# A nanobody against a clostridial hydrogenase chaperone

Target, a HypC/HybG/HupF family hydrogenase formation chaperone from Clostridia: MCVALPGRVVSVEGTTAAVDFQGNTVRAEAGLVRVKPGDQVLVHAGCILQVLSETEGRQLRELFEELEEIAGEGNS

Starting nanobody, numbered sequentially along its chain: QVQLQESGGGLVQAGDSLRLSCAASGRTSRIAEMGWFRQAPGKEREFVAGILVIVGYTHYADFVKGRFTISRDNVKNTVYLQMNSLKPEDTAVYYCAASRFMILSPSPEFYNYWGQGTQVTVSS

The predicted pose of the binder on its target:
Amino acid sequence: MCVALPGRVVSVEGTTAAVDFQGNTVRAEAGLVRVKPGDQVLVHAGCILQVLSETEGRQLRELFEELEEIAGEGNS
Amino acid sequence: QVQLQESGGGLVQAGDSLRLSCAASGRTSRIAEMGWFRQAPGKEREFVAGILVIVGYTHYADFVKGRFTISRDNVKNTVYLQMNSLKPEDTAVYYCAASRFMILSPSPEFYNYWGQGTQVTVSS
Repeated sequence: MCVALPGRVVSVEGTTAAVDFQGNTVRAEAGLVRVKPGDQVLVHAGCILQVLSETEGRQLRELFEELEEIAGEGNS
Repeated sequence: QVQLQESGGGLVQAGDSLRLSCAASGRTSRIAEMGWFRQAPGKEREFVAGILVIVGYTHYADFVKGRFTISRDNVKNTVYLQMNSLKPEDTAVYYCAASRFMILSPSPEFYNYWGQGTQVTVSS
């Protein structure tokens, strides 16, 4: 199962971008969406799907905090 | 938990439009994606459309070809399926489904919650 995740663009090289996910940098395809360093983005299956507004980024972070709580409960 | 209730199904003529609604209740803060599936008699349940509820990103099955549009109202925790240019082959029970994850997949096994379905019948 491949889930979409929010990240932040660190750098752009041609049609790819380096995207940070909580300190882990991964390369993603950027040819579908114009991005720049500092953008918050939604990534799925190695591809940037869209740039996120500040509000969208915050709402997604809140959702992932709740999912982390569920996962932490399962791990304990 | 999460409950999903579909509405808006019915009998229509080919070429008509119909709008389905799916209202979510319960622990809706845990829903990341909602979508629609359909099942015709003798067939397996197939994906129609999905929407990521926070960002509004949509995805569709190939057979939709722009005829159907999924949308959301996050204040009401409701998604809609606007179905235009209906054909007899669109006749099916339409199910609302939801996932706790942003899956972007047509596979029904990745959806955690399901409605009871609403019948759509398109006569020729």

All structures here are computer models of the binder with its target, and all binding outcomes are predictions drawn from them, not measurements.

## CDR2 and CDR3 contacts

Does V55W with F101Y reduce binding relative to the starting design, the first baseline?

Prediction: Yes, it reduces it greatly. In the baseline, Val55 of CDR2 rests against target Gln50, Leu52, Glu56 and Leu60, while Phe101 of CDR3 meets target Val3 and Leu67. The variant cannot be placed reliably on the target. Tryptophan may be too bulky, or tyrosine's hydroxyl may sit poorly among nonpolar neighbors.

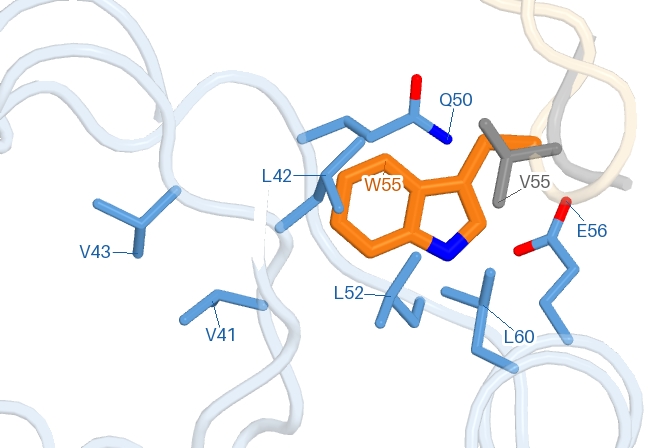
V55W laid onto the baseline pose near target Gln50, Leu52, Glu56 and Leu60, with the old side chain gray, the new one orange and target residues blue. These views use one predicted model apiece and draw its polar contacts as dashes; only those that persist from model to model count as bonds in the text.

True or false: with V55T and F101L, the binder no longer binds as well as the baseline.

Prediction: False; it binds better now. Threonine keeps valine's branched shape but adds a hydroxyl, which hydrogen-bonds to target Gln50. It still touches target Glu56, though no longer Leu52 or Leu60. Leu101 keeps target Val3 and gives up Leu67. Binder Ile54 also gains target Glu56, and binder Tyr57 gains Gln50. The hydrogen bond plausibly helps, but this pair cannot separate the two edits. Both enter the baseline.

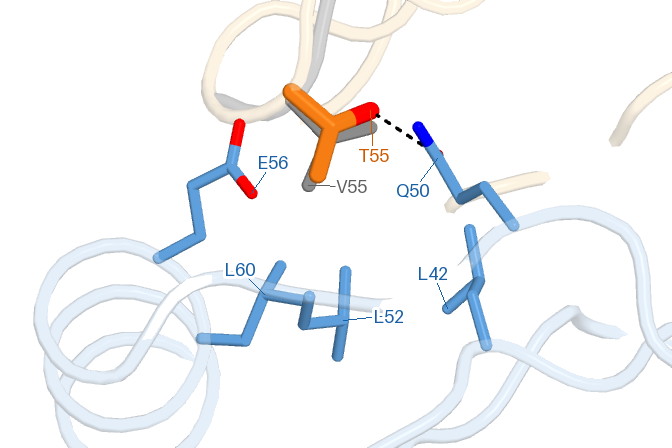
V55T among target Gln50, Leu52, Glu56 and Leu60.

## Along the target's helical stretch

Is this a worse binder than the baseline after A32G?

Prediction: No, it binds better. Position 32 in CDR1 only grazes target Leu63, whether it is alanine or glycine, so the contacts do not explain the gain. Removing the methyl group may give the loop more room or freedom to settle. Gly32 is carried forward.

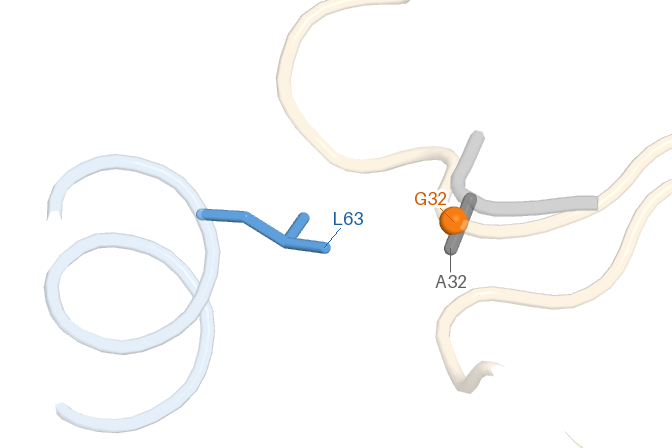
A32G beside target Leu63.

Does the I54P variant outperform the baseline at binding?

Prediction: No, it underperforms by a wide margin. Ile54 in CDR2 lies across Glu56, Gln59, Leu60 and Leu63 on the target's helix, and proline retains only Leu60. Binder Thr55 also loses target Glu56, and binder Met102 loses target Leu42. Proline's short ring probably covers too little of the helix, and its constrained backbone may distort the loop. Ile54 stays.

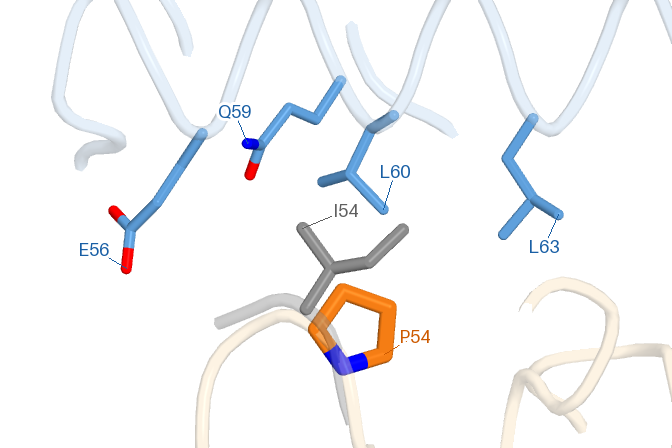
I54P facing target Glu56, Gln59, Leu60 and Leu63.

True or false: the variant with R30K and T55N would outperform the baseline in binding the target.

Prediction: False, it would fall far short. Arg30 in CDR1 forms a salt bridge with target Glu66 and leans on Ile70, while Thr55 hydrogen-bonds to target Gln50. Lysine keeps the charge and asparagine the polarity, yet no dependable complex emerges. Side-chain shape may matter at one or both sites, and neither edit is kept.

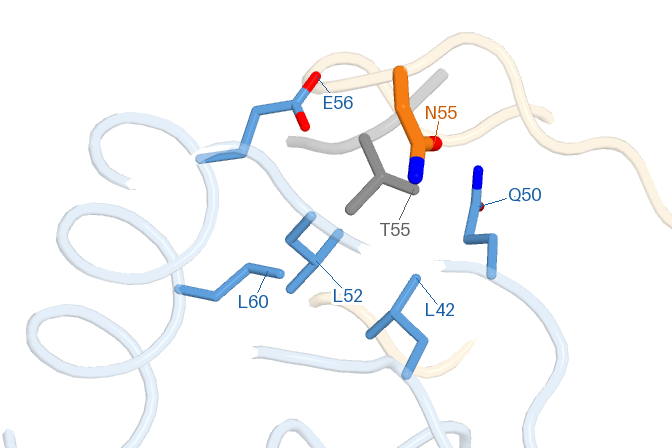
T55N near target Gln50, Leu52, Glu56 and Leu60.

## Polar and nonpolar contacts across the loops

True or false: M102R with F110Y makes the binder a weaker binder of the target.

Prediction: True, it becomes much weaker. Met102 in CDR3 sits among target Ala4, Leu42, Leu60 and Phe64 and makes a backbone-to-backbone hydrogen bond with Ala4. Arginine keeps that bond, adds another to the Ala4 backbone and touches Val3 and Leu60, but loses Leu42 and Phe64. Tyr110 gives up the contact that Phe110 makes with target Met1. Binder Arg100 and Leu101 also lose target Leu67 and Val3, respectively. A charge in this greasy pocket likely costs more than a hydrogen bond repays. The baseline stands.

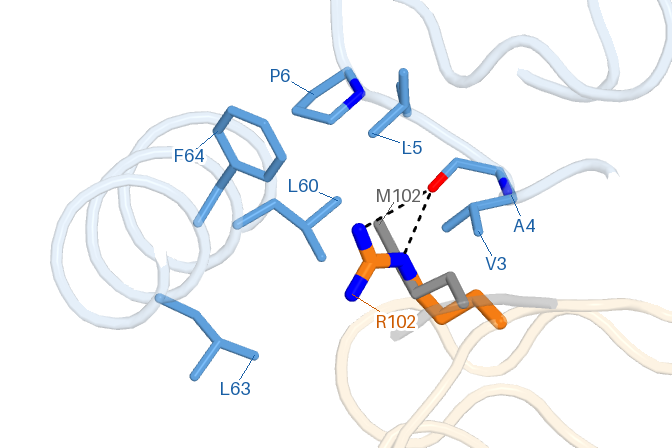
M102R with target Val3, Ala4, Leu60 and Phe64.

Does R30H with G32N reduce binding to the target?

Prediction: Yes, it reduces it sharply. His30 still touches target Ile70, but histidine is shorter than arginine and mostly uncharged, and the salt bridge to target Glu66 disappears. Asn32 presses on target Leu63, which glycine only brushes. The lost charge pair and a polar amide against leucine could each contribute. Both edits are dropped.

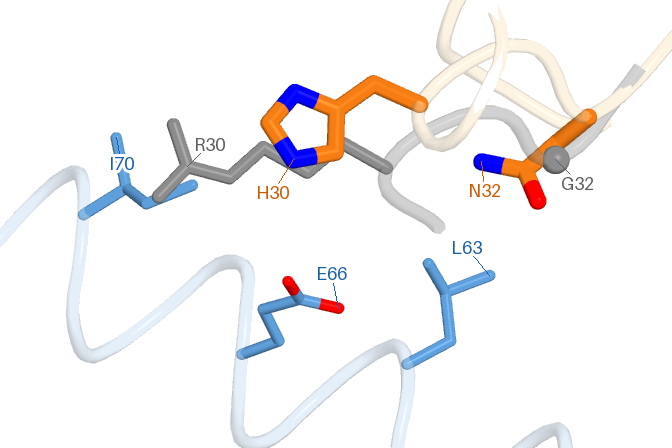
R30H and G32N beside target Leu63, Glu66 and Ile70.

True or false: with T55V, the binder no longer binds as well as the baseline.

Prediction: True, it binds less well. Restoring valine keeps the contacts with target Gln50 and Glu56 and recovers Leu52, but removes the hydrogen bond to Gln50. Binder Tyr57 loses its hold on target Gln50 too. Since the two side chains are nearly the same shape, this single edit suggests that threonine's hydroxyl is worth more here than extra nonpolar contact. Thr55 remains.

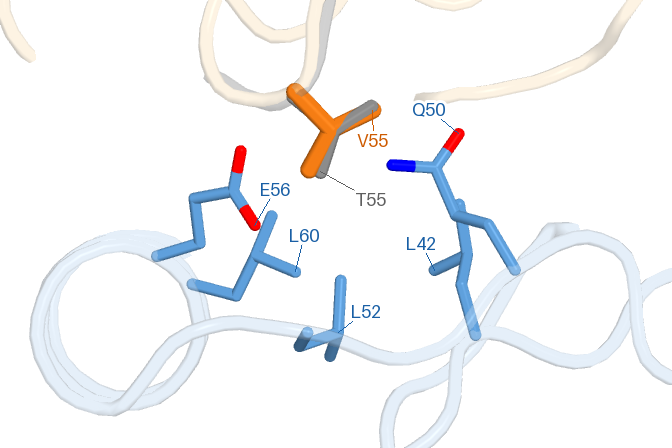
T55V next to target Gln50, Leu52 and Glu56.

## CDR3 and the target's N-terminus

Is this a worse binder than the baseline after I103F and F110V?

Prediction: No, it binds better. Like Ile103, Phe103 touches target Met1 and hydrogen-bonds through its backbone to target His44, but it also reaches Val3. The smaller Val110 still meets target Met1, and binder Leu101 regains target Leu67. Moving the aromatic bulk from 110 to 103 may fit the target's nonpolar N-terminus more closely, although neither edit can be credited alone. Both join the baseline.

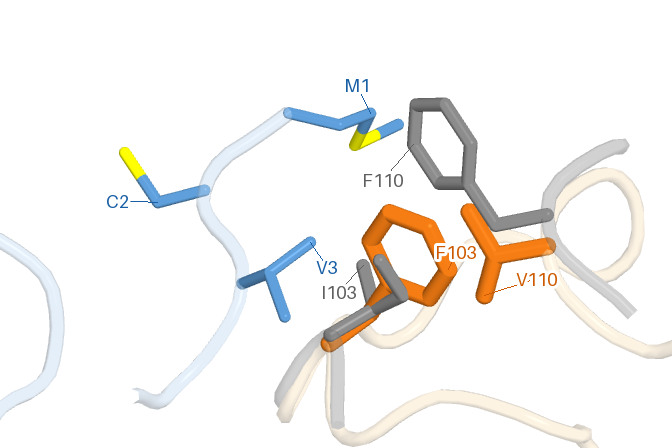
I103F and F110V around target Met1, Cys2 and Val3.

Does the variant with M102R and S105N outperform the baseline at binding?

Prediction: No, it underperforms badly. Met102's contacts with target Ala4, Leu60 and Phe64 vanish along with its backbone bond, and arginine finds no stable partner. Ser105 only skims target Met1, and Asn105 makes no lasting contact. Binder Phe103 also comes away from target Met1, Val3 and His44. Arg102 is the likelier cause, since it replaces a far more engaged residue and also appears in an earlier weak variant. The baseline is unchanged.

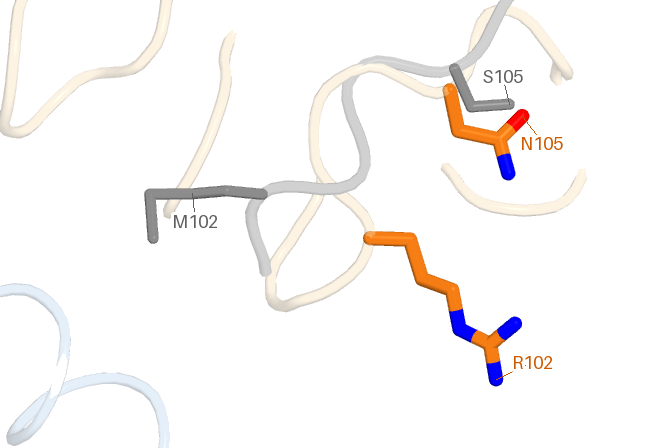
M102R and S105N, with the baseline binder laid onto the new pose and no target residue close enough to draw.

True or false: the variant with R100F and M102I would outperform the baseline in binding the target.

Prediction: False, it would underperform. Position 100 in CDR3 touches target Leu67 as either arginine or phenylalanine. Ile102 keeps its contact and backbone bond with target Ala4 but no longer meets Leu60 or Phe64. Isoleucine is nonpolar but shorter than methionine, so the loss may be one of reach. Neither edit is retained.

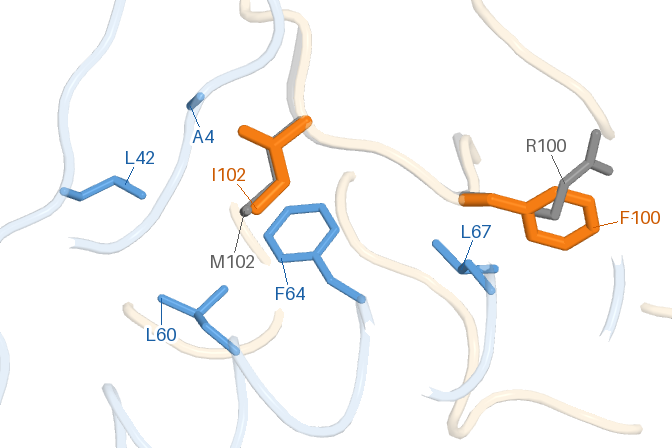
M102I and R100F with target Ala4, Leu60, Phe64 and Leu67.

True or false: Y57F with M102F makes the binder a weaker binder of the target.

Prediction: True, it becomes far weaker. Phe57 in CDR2 lies against target Leu49 and Gln50, just as tyrosine does. Phe102 preserves the backbone bond and the contacts with target Ala4 and Leu60, but exchanges Phe64 for Leu63. These modest changes do not account for so large a drop. A rigid ring may fit less well than flexible methionine, or the Tyr57 hydroxyl may have an unseen role. The baseline holds.

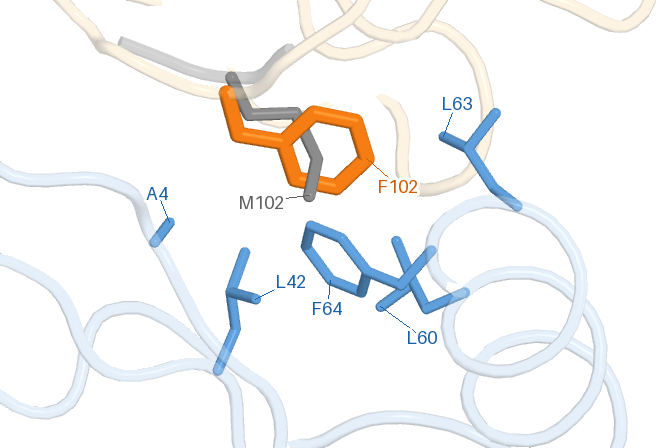
M102F among target Ala4, Leu60, Leu63 and Phe64.

## Beside the target's strands

Does L52T with I54L reduce binding to the target?

Prediction: Yes, it reduces it severely. In the baseline, binder Leu52 in CDR2 lightly touches target Leu42 and Gln50, and Ile54 spans the target's helix from Glu56 to Leu63. In the variant the binder shifts position, neither new residue holds a contact, and binder Thr55 stops resting on target Gln50. Leu52 may support the loop, or the helix may need isoleucine's particular branching. Both edits are set aside.

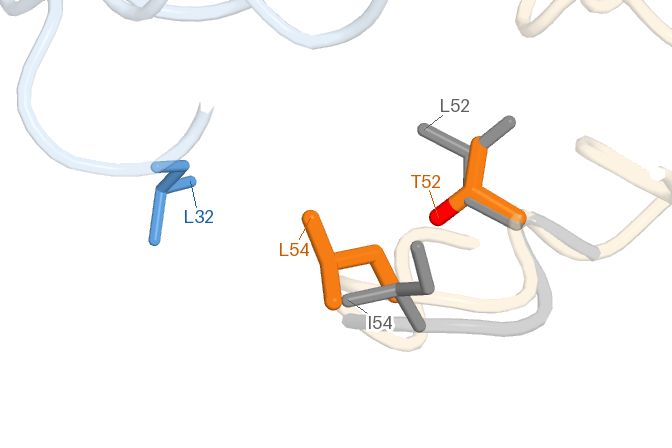
I54L and L52T near target Leu32, with the baseline binder laid onto the new pose.

True or false: with T55N and F103V, the binder no longer binds as well as the baseline.

Prediction: True, it binds much less well. No trustworthy binding position is found. The edits replace Thr55, the partner of target Gln50, and shrink the side chain that covers target Met1 and Val3. Both variants carrying Asn55 fare this way, hinting that polarity alone is not enough at 55, though each has a second edit. Thr55 and Phe103 stay.

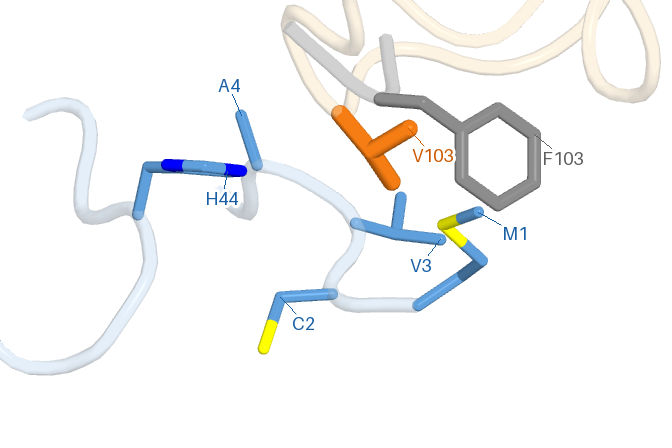
F103V laid onto the baseline pose near target Met1, Val3 and His44.

Is this a worse binder than the baseline after R100W and L104H?

Prediction: Yes, it binds far worse. Trp100 keeps target Leu67 and adds Ile70, while His104 in CDR3 touches target His44 as leucine does. The only contact lost is between binder Ile54 and target Glu56, which hardly explains the decline. Tryptophan's bulk, the loss of arginine's charge or a more polar residue at 104 could be responsible. Neither edit is adopted.

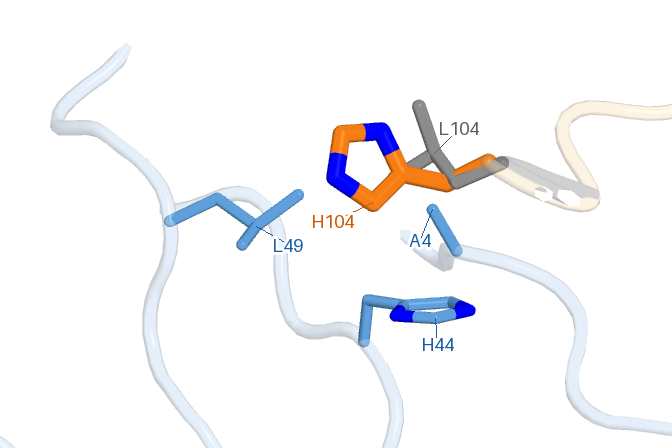
L104H near target Ala4, His44 and Leu49.

Does the Y57R variant outperform the baseline at binding?

Prediction: No, it underperforms heavily. Tyr57 rests on Leu49 and Gln50 of a target strand, and with arginine no credible complex forms in the model. A flexible, charged side chain is probably a poor substitute for a flat ring against that leucine. Tyr57 is kept.

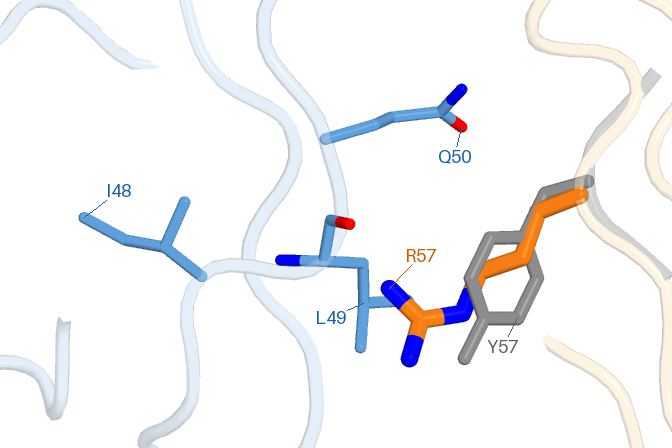
Y57R laid onto the baseline pose beside target Ile48, Leu49 and Gln50.

## The whole interface

The best design carries A32G, V55T, F101L, I103F and F110V. It is predicted to bind far better than the starting nanobody, and its interface is modeled with confidence.

Final sequence: QVQLQESGGGLVQAGDSLRLSCAASGRTSRIGEMGWFRQAPGKEREFVAGILVITGYTHYADFVKGRFTISRDNVKNTVYLQMNSLKPEDTAVYYCAASRLMFLSPSPEVYNYWGQGTQVTVSS

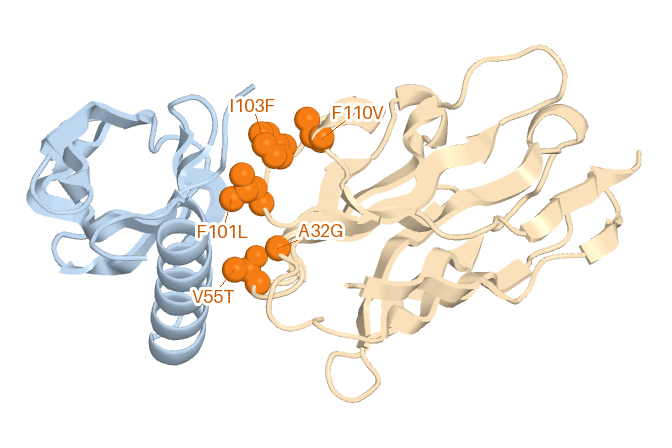
The final complex, with the target pale blue, the binder pale orange and side chains that differ from the start shown as orange spheres.

## What this target wants

The predictions favor a largely nonpolar CDR3. Binder Met102 bonds to the backbone of target Ala4 and extends a long, flexible side chain to Leu60 and Phe64. Around it, binder Leu101, Phe103 and Val110 together cover target Met1, Val3 and Leu67. Binder Arg100 also touches Leu67, while Leu104 and the Phe103 backbone engage target His44.

In CDR2, they favor isoleucine at 54 against the target's helix, a small branched residue with a hydroxyl at 55 for target Gln50, and tyrosine at 57 over target Leu49. In CDR1, they favor glycine at 32 and arginine at 30, paired with target Glu66.

The clearest things to avoid, each tested alone, are proline at 54, arginine at 57 and losing the hydroxyl at 55. Paired edits also argue, less firmly, against replacing Met102 or Arg30, placing tryptophan or asparagine at 55, and putting an aromatic ring at 100.